Client: The target is a TlpA family protein disulfide reductase from a Gemmatimonadota bacterium.

Target sequence: MNSLGQLQGKVVLLDFWATWCNPCVAKMPYVAEMYERYRDQGFIVIGLHAAYMADNLDDFVSQHDYAFPIALDTGETYRRYGLDSGGPIPHYILIDRDNRIALVNDLPTEDQIKALLQAGN

Starting nanobody, numbered sequentially along the chain: QVQLQESGGGLVQAGGSLRLSCAASGSSLSNYNTGWYRQAPGKQRELLASIYNDGNIKYADSVKDRFTISRDNAKNTVYLQINSLKPEDTAVYYCNSFGDEDGEYSYVYWGQGTQVTVSS

Structure prediction before any mutation:
């Protein structure tokens, strides 16, 4: 997926994380649960692993069967959403159905996700 | 907050060896993961070796028989021993350190780099 414009009409969660980030990893089961619950309602999750120290990423993905896509961020998406190249992570960007940023940094609550899904109806 | 300084680079003949140092101030490296990288002109930064705070070590396949990473906690320094050097090892070598500082976030710190030049 090369452009977030291709996600028009969806609610998108960008999850900036890394295998070496313990607080990131601790939150991934919740993110996966929200994805599974709302994916059929237009909820998309993209896990963006930091561009450095990714040598454990393949092992991590093989040990965890999360359904949402995980990709290595080359740094471009980090900068596009205002992140410095050094973190901090976890960092979350929640994007509404009109491609507007609704939340920055904080892990969205279930109610916040639901509100954006309902607002686009 | 961690400040990192690489040293030990220089000009060396093919087949030679260098020991690069990543010295830290501000916090103990034993609480962080540390990586060594290199970047040749026109190329992307390449991860070479990692040492994690639990002592686990990983190497890139391209260097695993020639490079050795180690940590000296008393000197708050991570080393990269680079042996059997070839002209294609010519690059700026960087270290970074990263880890959890407050239980809610992970941060990363980079050094400024040290040049390694391998002549034939």
């Amino acid at each position: 997926m090369n452009s977030l414009g291709q996600l028009q009409g969806k609610v998108v969660l960008l999850d900036f994380w890394a295998t070496w980030c313990n607080p990131c990893v601790a939150k991934m089961p919740y993110v996966a649960e929200m994805y599974e619950r709302y994916r059929d309602q237009g909820f998309i999750v993209i896990g963006l692993h930091a561009a450095y120290m990714a040598d454990n990423l393949d092992d991590f993905v093989s040990q965890h069967d999360y359904a949402f896509p995980i990709a290595l961020d080359t740094g471009e998406t980090y900068r596009r959403y205002g992140l410095d190249s050094g973190g901090p992570i976890p960092h979350y960007i929640l994007i509404d159905r009109d491609n507007r940023i609704a939340l920055v940094n904080d892990l969205p609550t279930e109610d916040q996700i639901k509100a954006l899904l309902q607002a686009g109806n | 907050q961690v400040q990192l300084q690489e040293s030990g680079g220089g000009l060396v003949q093919a087949g030679g060896s260098l020991r690069l140092s990543c010295a830290a101030s501000g916090s103990s490296l034993s609480n962080y993961n540390t990586g060594w990288y290199r970047q040749a002109p026109g190329k992307q930064r390449e991860l070479l070796a990692s040492i994690y705070n639990d002592g686990n070590i990983k190497y890139a396949d391209s260097v695993k028989d020639r490079f050795t990473i180690s940590r000296d906690n008393a000197k708050n320094t991570v080393y990269l021993q680079i042996n059997s050097l070839k002209p294609e090892d010519t690059a700026v070598y960087y270290c970074n350190s990263f880890g959890d500082e407050d239980g809610e976030y992970s941060y990363v710190y980079w050094g400024q780099g040290t040049q390694v030049t391998v002549s034939s």

Consultant: All structures and outcomes here are computed predictions, and none is measured in an experiment.

Client: What happens with N33S+D100R+Y107R in the nanobody?

Consultant: N33 grazes target W20 and M53, D100 hydrogen-bonds to target N22 and rests against P23, and Y107 lies on target P88. The variant comes out far behind the starting design in the prediction. It has no reliable pose, so I can only infer that adding two positive charges to CDR3 while removing a negative one suits this surface poorly.

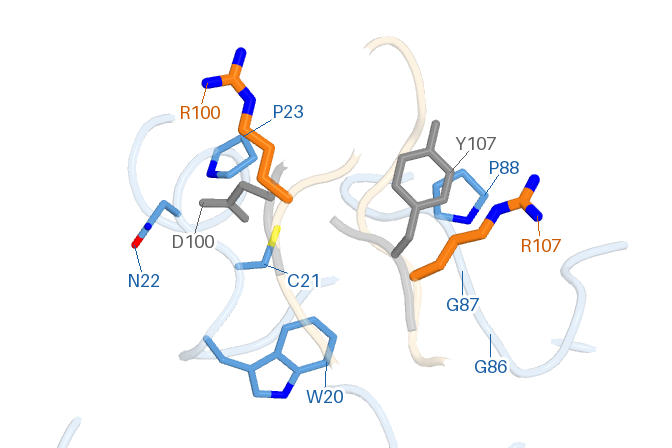
D100R+Y107R laid onto the earlier pose near target N22, P23 and P88, with old side chains gray, new ones orange and target residues blue. Dashes in these pictures mark polar contacts in a single prediction; a bond that most other predictions lack is treated as absent in the text.

Client: And S50D+Y105I?

Consultant: S50 in CDR2 touches target M53 and hydrogen-bonds to D55, while Y105 in CDR3 meets target P88 and hydrogen-bonds to N105. The pair is expected to reduce affinity sharply, and no dependable complex emerges. Aspartate may repel target D55, and isoleucine lacks tyrosine's ring and hydroxyl.

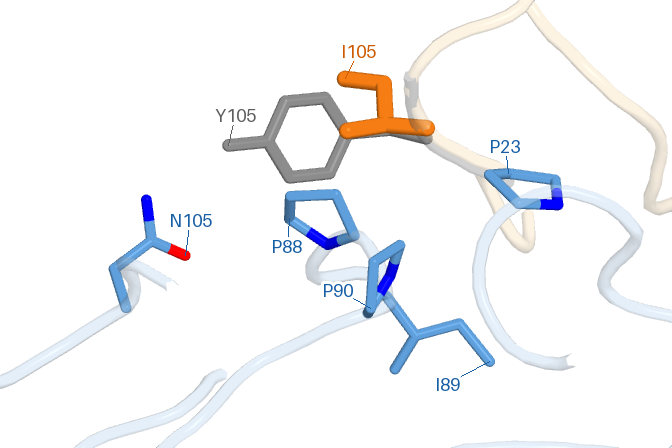
Y105I beside target P88, I89, P90 and N105.

Client: What about F98L+S106F, both in CDR3?

Consultant: F98 sits against target W20 and M53. S106 nestles by target W20 and C21, its backbone hydrogen-bonded to that of I89. This falls far behind in the prediction, with its placement uncertain. A bulky ring at 106 could push the backbones apart, though leucine may also contribute.

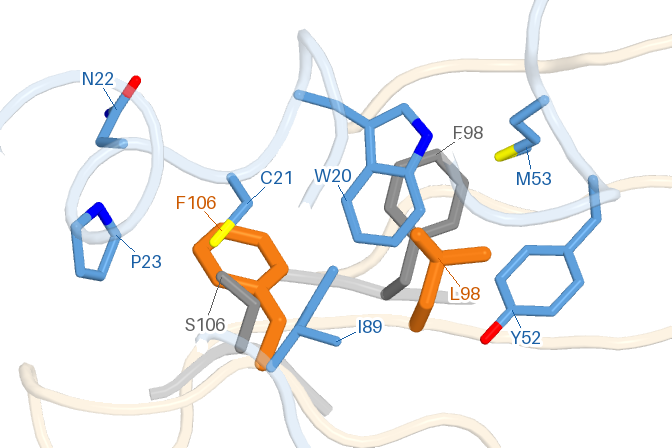
F98L+S106F with target W20, C21, M53 and I89.

Client: How does N96A+S106M fare?

Consultant: N96 in CDR3 only brushes target Y52 and M53, and S106 pairs with the target's I89 backbone. A large loss of affinity is expected, so the starting design stays. There is no trustworthy pose, but crowding at 106 is again plausible.

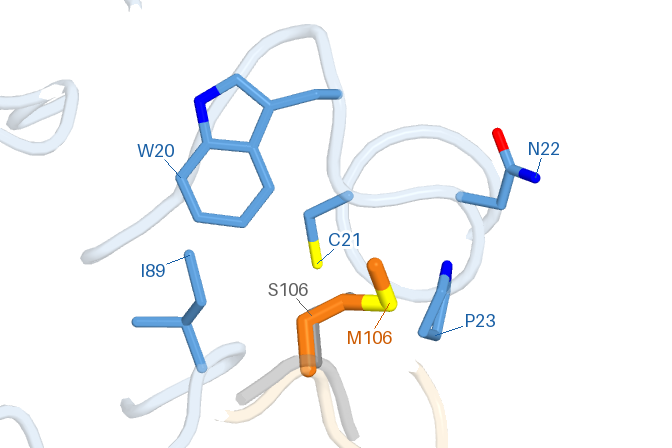
S106M near target W20, C21 and I89.

Client: What does F98I+V108M do?

Consultant: F98 contacts target W20 and M53, and V108, also in CDR3, contacts target Y52 and G86. This variant comes out ahead in the prediction and becomes the best design so far. I98 keeps both partners, while M108 lies against target W20 and Y52. Binder Y105 gains target I89, and binder L47 loses target M53. Methionine's flexible length may help span the two aromatic rings, but the replacements' effects cannot be separated.

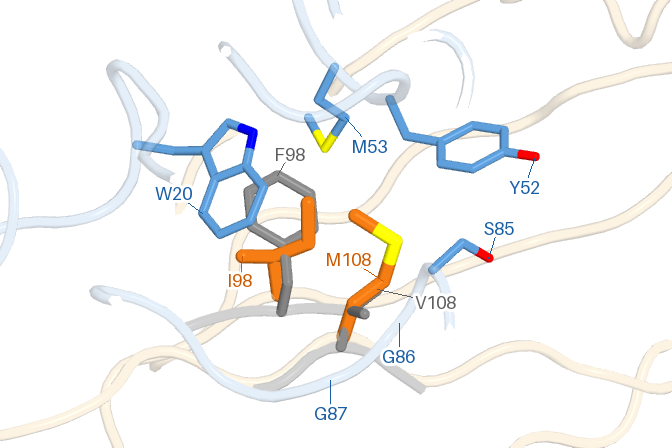
F98I+V108M among target W20, Y52, M53 and G86.

Client: Building on that, what about S50K+Y105F?

Consultant: S50 hydrogen-bonds to target D55, and Y105 touches target P88 and I89 while bonding to N105. The variant comes out behind in the prediction. K50 forms a salt bridge with target D55 and touches M53, but binder L47 loses target D55 and binder Y52 loses target M53. F105 keeps its packing without the hydrogen bond. Those losses may outweigh the new charge pair.

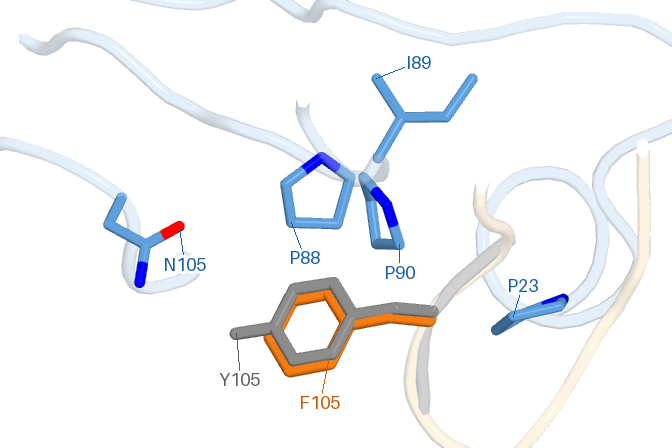
Y105F alongside target P88, I89 and N105.

Client: And Y105D+S106V?

Consultant: Y105 lies across target P88 and I89, with S106 next door against target W20 and C21. Predicted affinity drops steeply, and the binder finds no convincing position. Aspartate gives up the ring's broad surface, and branched valine may hinder the backbone pairing.

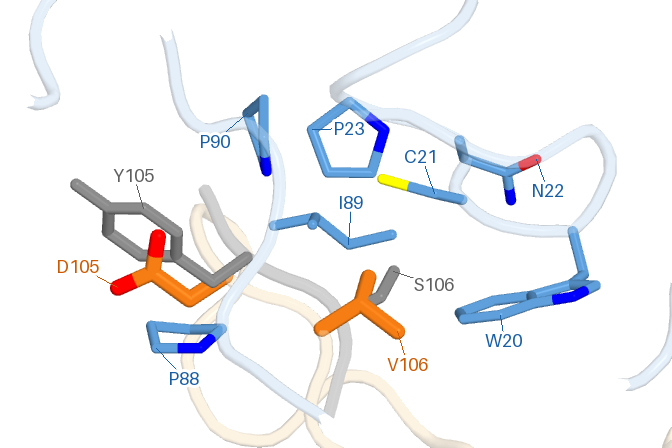
Y105D+S106V near target W20, C21, P88 and I89.

Client: What comes of D100E+E101P in CDR3?

Consultant: D100 hydrogen-bonds to target N22, while E101 has no lasting target contact. The pair is expected to enhance affinity, and both replacements join the best design so far. E100 bonds to both the side chain and backbone of target N22 and rests against P23. Binder Y52 adds packing against target D55, and binder Y105 against target P90. Glutamate's extra carbon probably improves its reach. P101 still makes no steady contact, but might stiffen the loop.

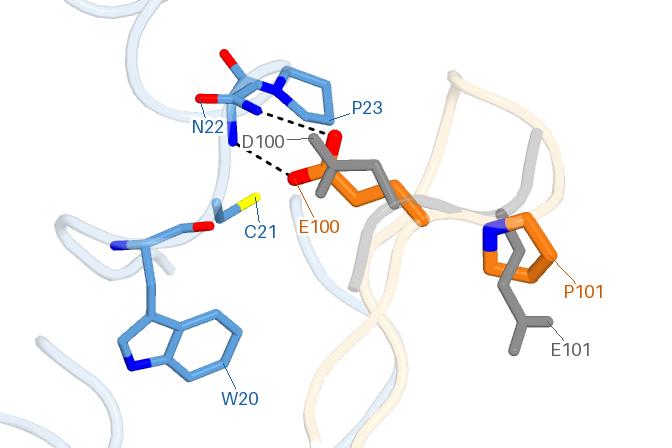
D100E+E101P with target W20, C21, N22 and P23.

Client: How about K58P+E100I?

Consultant: K58 in CDR2 hydrogen-bonds to target D55 and N56 and forms a salt bridge with D59, and E100 holds target N22. The prediction puts this far behind, without a settled pose. Neither new side chain can make those polar contacts, and proline may distort the backbone.

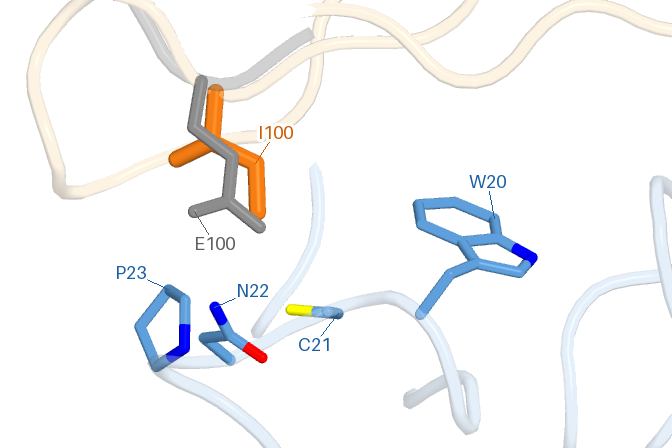
E100I beside target N22 and P23.

Client: And N33M+S106F?

Consultant: N33 in CDR1 now rests on target M53, and S106 still adjoins target W20, C21 and I89. This is expected to reduce affinity greatly. No reliable structure shows why, but phenylalanine at 106 has now fared badly with different partners, which suggests limited room.

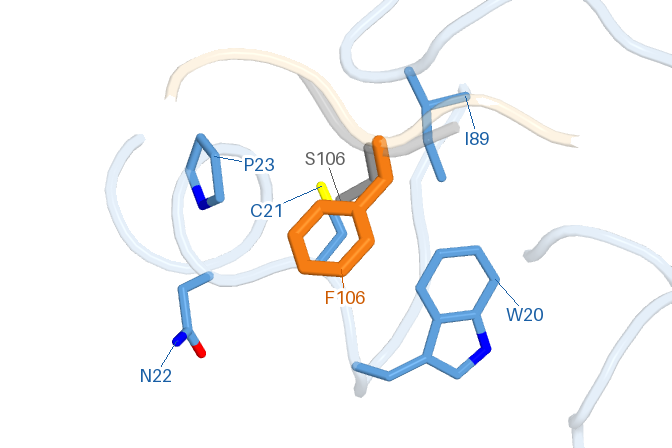
S106F next to target W20, C21 and I89.

Client: What happens with T34Y+K58N+S106A?

Consultant: T34 in CDR1 skims target M53, K58 engages target D55, N56 and D59, and S106 sits against target W20 and C21. The variant comes out far ahead in the prediction, and all three replacements carry forward. A106 preserves serine's packing and the backbone bond to target I89. N58 hydrogen-bonds to target D55 and N56 without the salt bridge, and Y34 remains peripheral.

Elsewhere, binder N56 takes over from binder Y52 in bonding to target N56, and binder N96 and M108 settle against target M53 as N33 leaves it. Alanine may suit a snug, nonpolar spot, and asparagine may let CDR2 sit more closely, but no single replacement can take the credit.

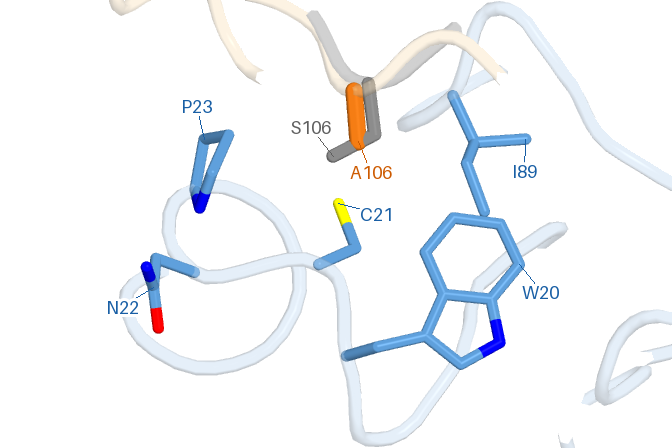
S106A next to target W20, C21 and I89.

Client: From there, what about Y52K+N56Y in the binder's CDR2?

Consultant: Binder Y52 lies against target M53 and hydrogen-bonds to D55, and binder N56 bonds to target N56. In the prediction this lands far behind the best design so far. Neither new residue keeps a steady contact. Binder L47 loses its packing against target D55, and S50 and N58 lose their bonds to it, although binder R45 gains target Y52. The polar network around target D55 seems to come apart as a unit.

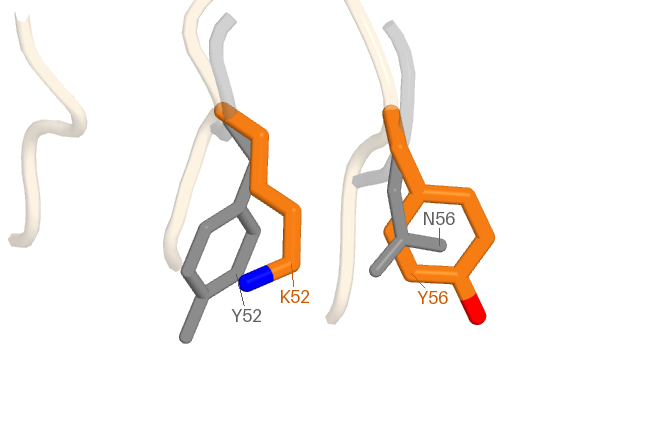
Y52K+N56Y with the old binder laid onto the new pose and no target residue close enough to draw.

Client: How does E100S+Y105D do?

Consultant: E100 engages target N22 and P23, while Y105 covers target P88 through P90 and bonds to N105. Much weaker binding is predicted, with no clear docking arrangement. Serine is probably too short to stand in for glutamate, and aspartate is a poor match for the nonpolar proline stretch.

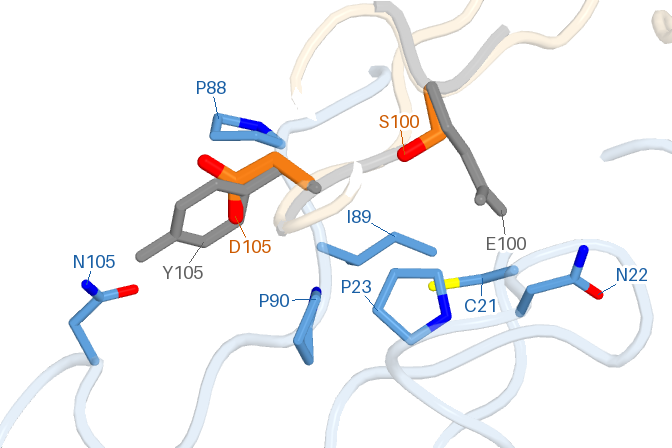
E100S+Y105D among target N22, P23, P88, P90 and N105.

Client: And N58H+N96F?

Consultant: N58 hydrogen-bonds to target D55 and N56, and N96 touches target M53. The pair trails by a wide margin in the prediction. H58 still touches target D55 but makes neither bond, while F96 keeps target M53. Binder L47 and Y52 lose packing against target D55, and the bond between the two chains' N56 residues disappears. Either larger side chain could be unsettling CDR2's fit.

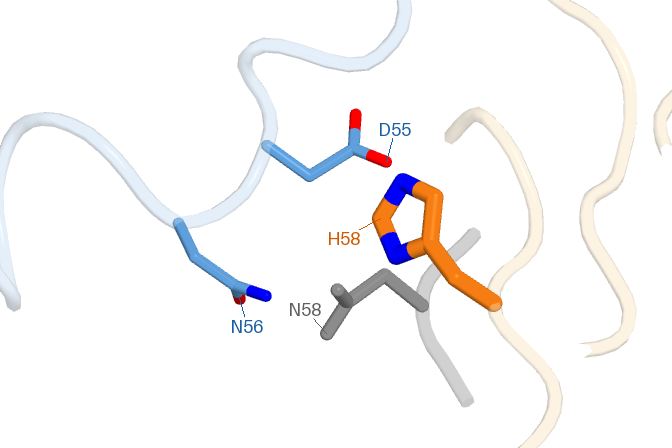
N58H beside target D55 and N56.

Client: What about N56L+I98Y?

Consultant: Binder N56 bonds to target N56, and I98 contacts target W20 and M53. These replacements are expected to reduce affinity substantially. L56 has no steady partner, and Y98 keeps only M53. In the framework, Y37 loses target Y52 and its bond to the M53 backbone, and L47 loses target D55. Leucine cannot supply the hydrogen bond, and tyrosine may be too long or polar for its site.

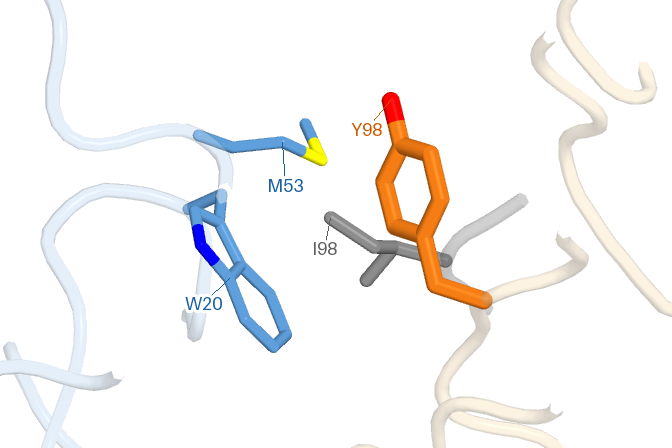
I98Y with target W20 and M53.

Client: What does N58K+M108T give?

Consultant: N58 bonds to target D55 and N56, and M108 spans target W20, Y52, M53 and G86. The variant comes out far behind in the prediction. K58 restores the salt bridge to target D59, but T108 reaches only target Y52, with a hydrogen bond. Binder N56 and N96 lose their contacts, while binder N33 gains target M53 and I98 gains target Y52. Losing methionine's broad nonpolar coverage is a likely cost, though lysine may share the blame.

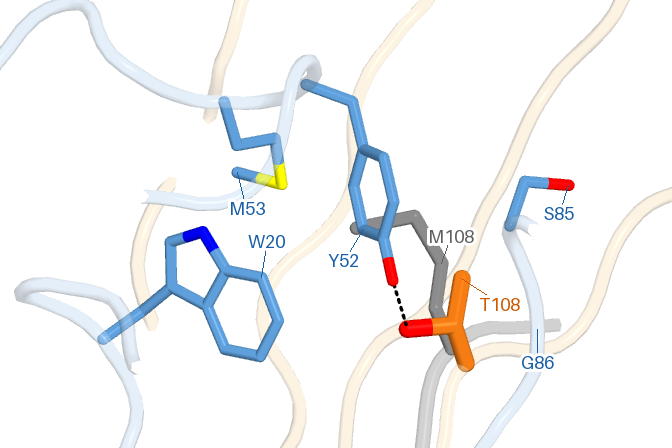
M108T among target W20, Y52, M53 and G86.

Client: And N96F+E100N?

Consultant: N96 rests on target M53, and E100 bonds to target N22 and touches P23. Affinity is expected to fall a long way. F96 touches target Y52 and M53, but binder M108 loses both, and binder Y105 loses target I89. N100 retains only target P23. The ring may displace methionine, while the shorter, neutral side chain apparently cannot hold target N22.

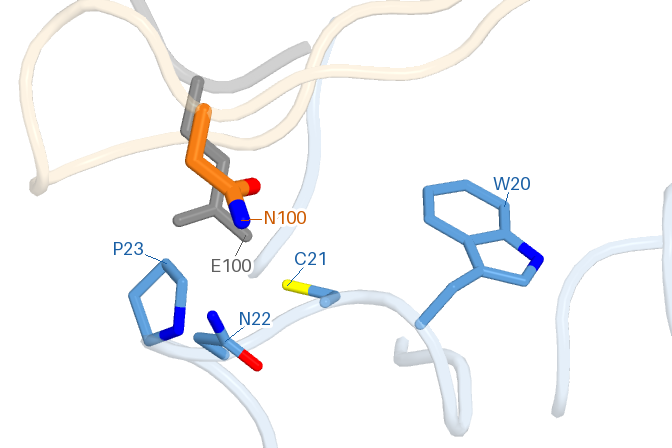
E100N beside target N22 and P23.

Client: Which design is best overall?

Consultant: The one carrying T34Y+K58N+F98I+D100E+E101P+S106A+V108M. It comes out far ahead of the start in the prediction, with a confidently modelled interface.

Its sequence: QVQLQESGGGLVQAGGSLRLSCAASGSSLSNYNYGWYRQAPGKQRELLASIYNDGNINYADSVKDRFTISRDNAKNTVYLQINSLKPEDTAVYYCNSIGEPDGEYAYMYWGQGTQVTVSS

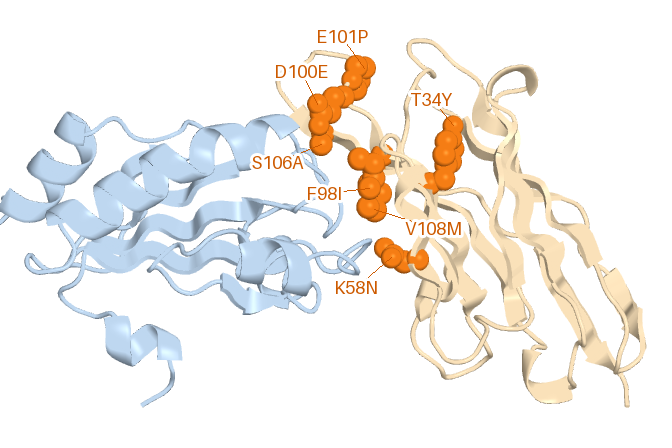
The whole final complex, with the target pale blue, the binder pale orange and side chains that differ from the start as orange spheres.

Client: So what does this target want from a binder?

Consultant: The predictions favor nonpolar coverage of target W20, Y52 and M53 by binder I98 and M108, supported by framework Y37 and W110. In CDR3 they also favor a small residue such as alanine at 106, paired with the target's I89 backbone, tyrosine at 105 along target P88 to P90, and glutamate at 100 reaching target N22. Around target D55 and N56, they prefer neutral hydrogen-bonding side chains: binder S50, Y52, N56 and N58.

Because replacements always come in groups, each preference is an inference. With that caution, the predictions argue against bulk at 106 or 96, losing the acid at 100 or the tyrosine at 105, a short polar residue at 108, and trading CDR2's hydrogen-bond network for a salt bridge.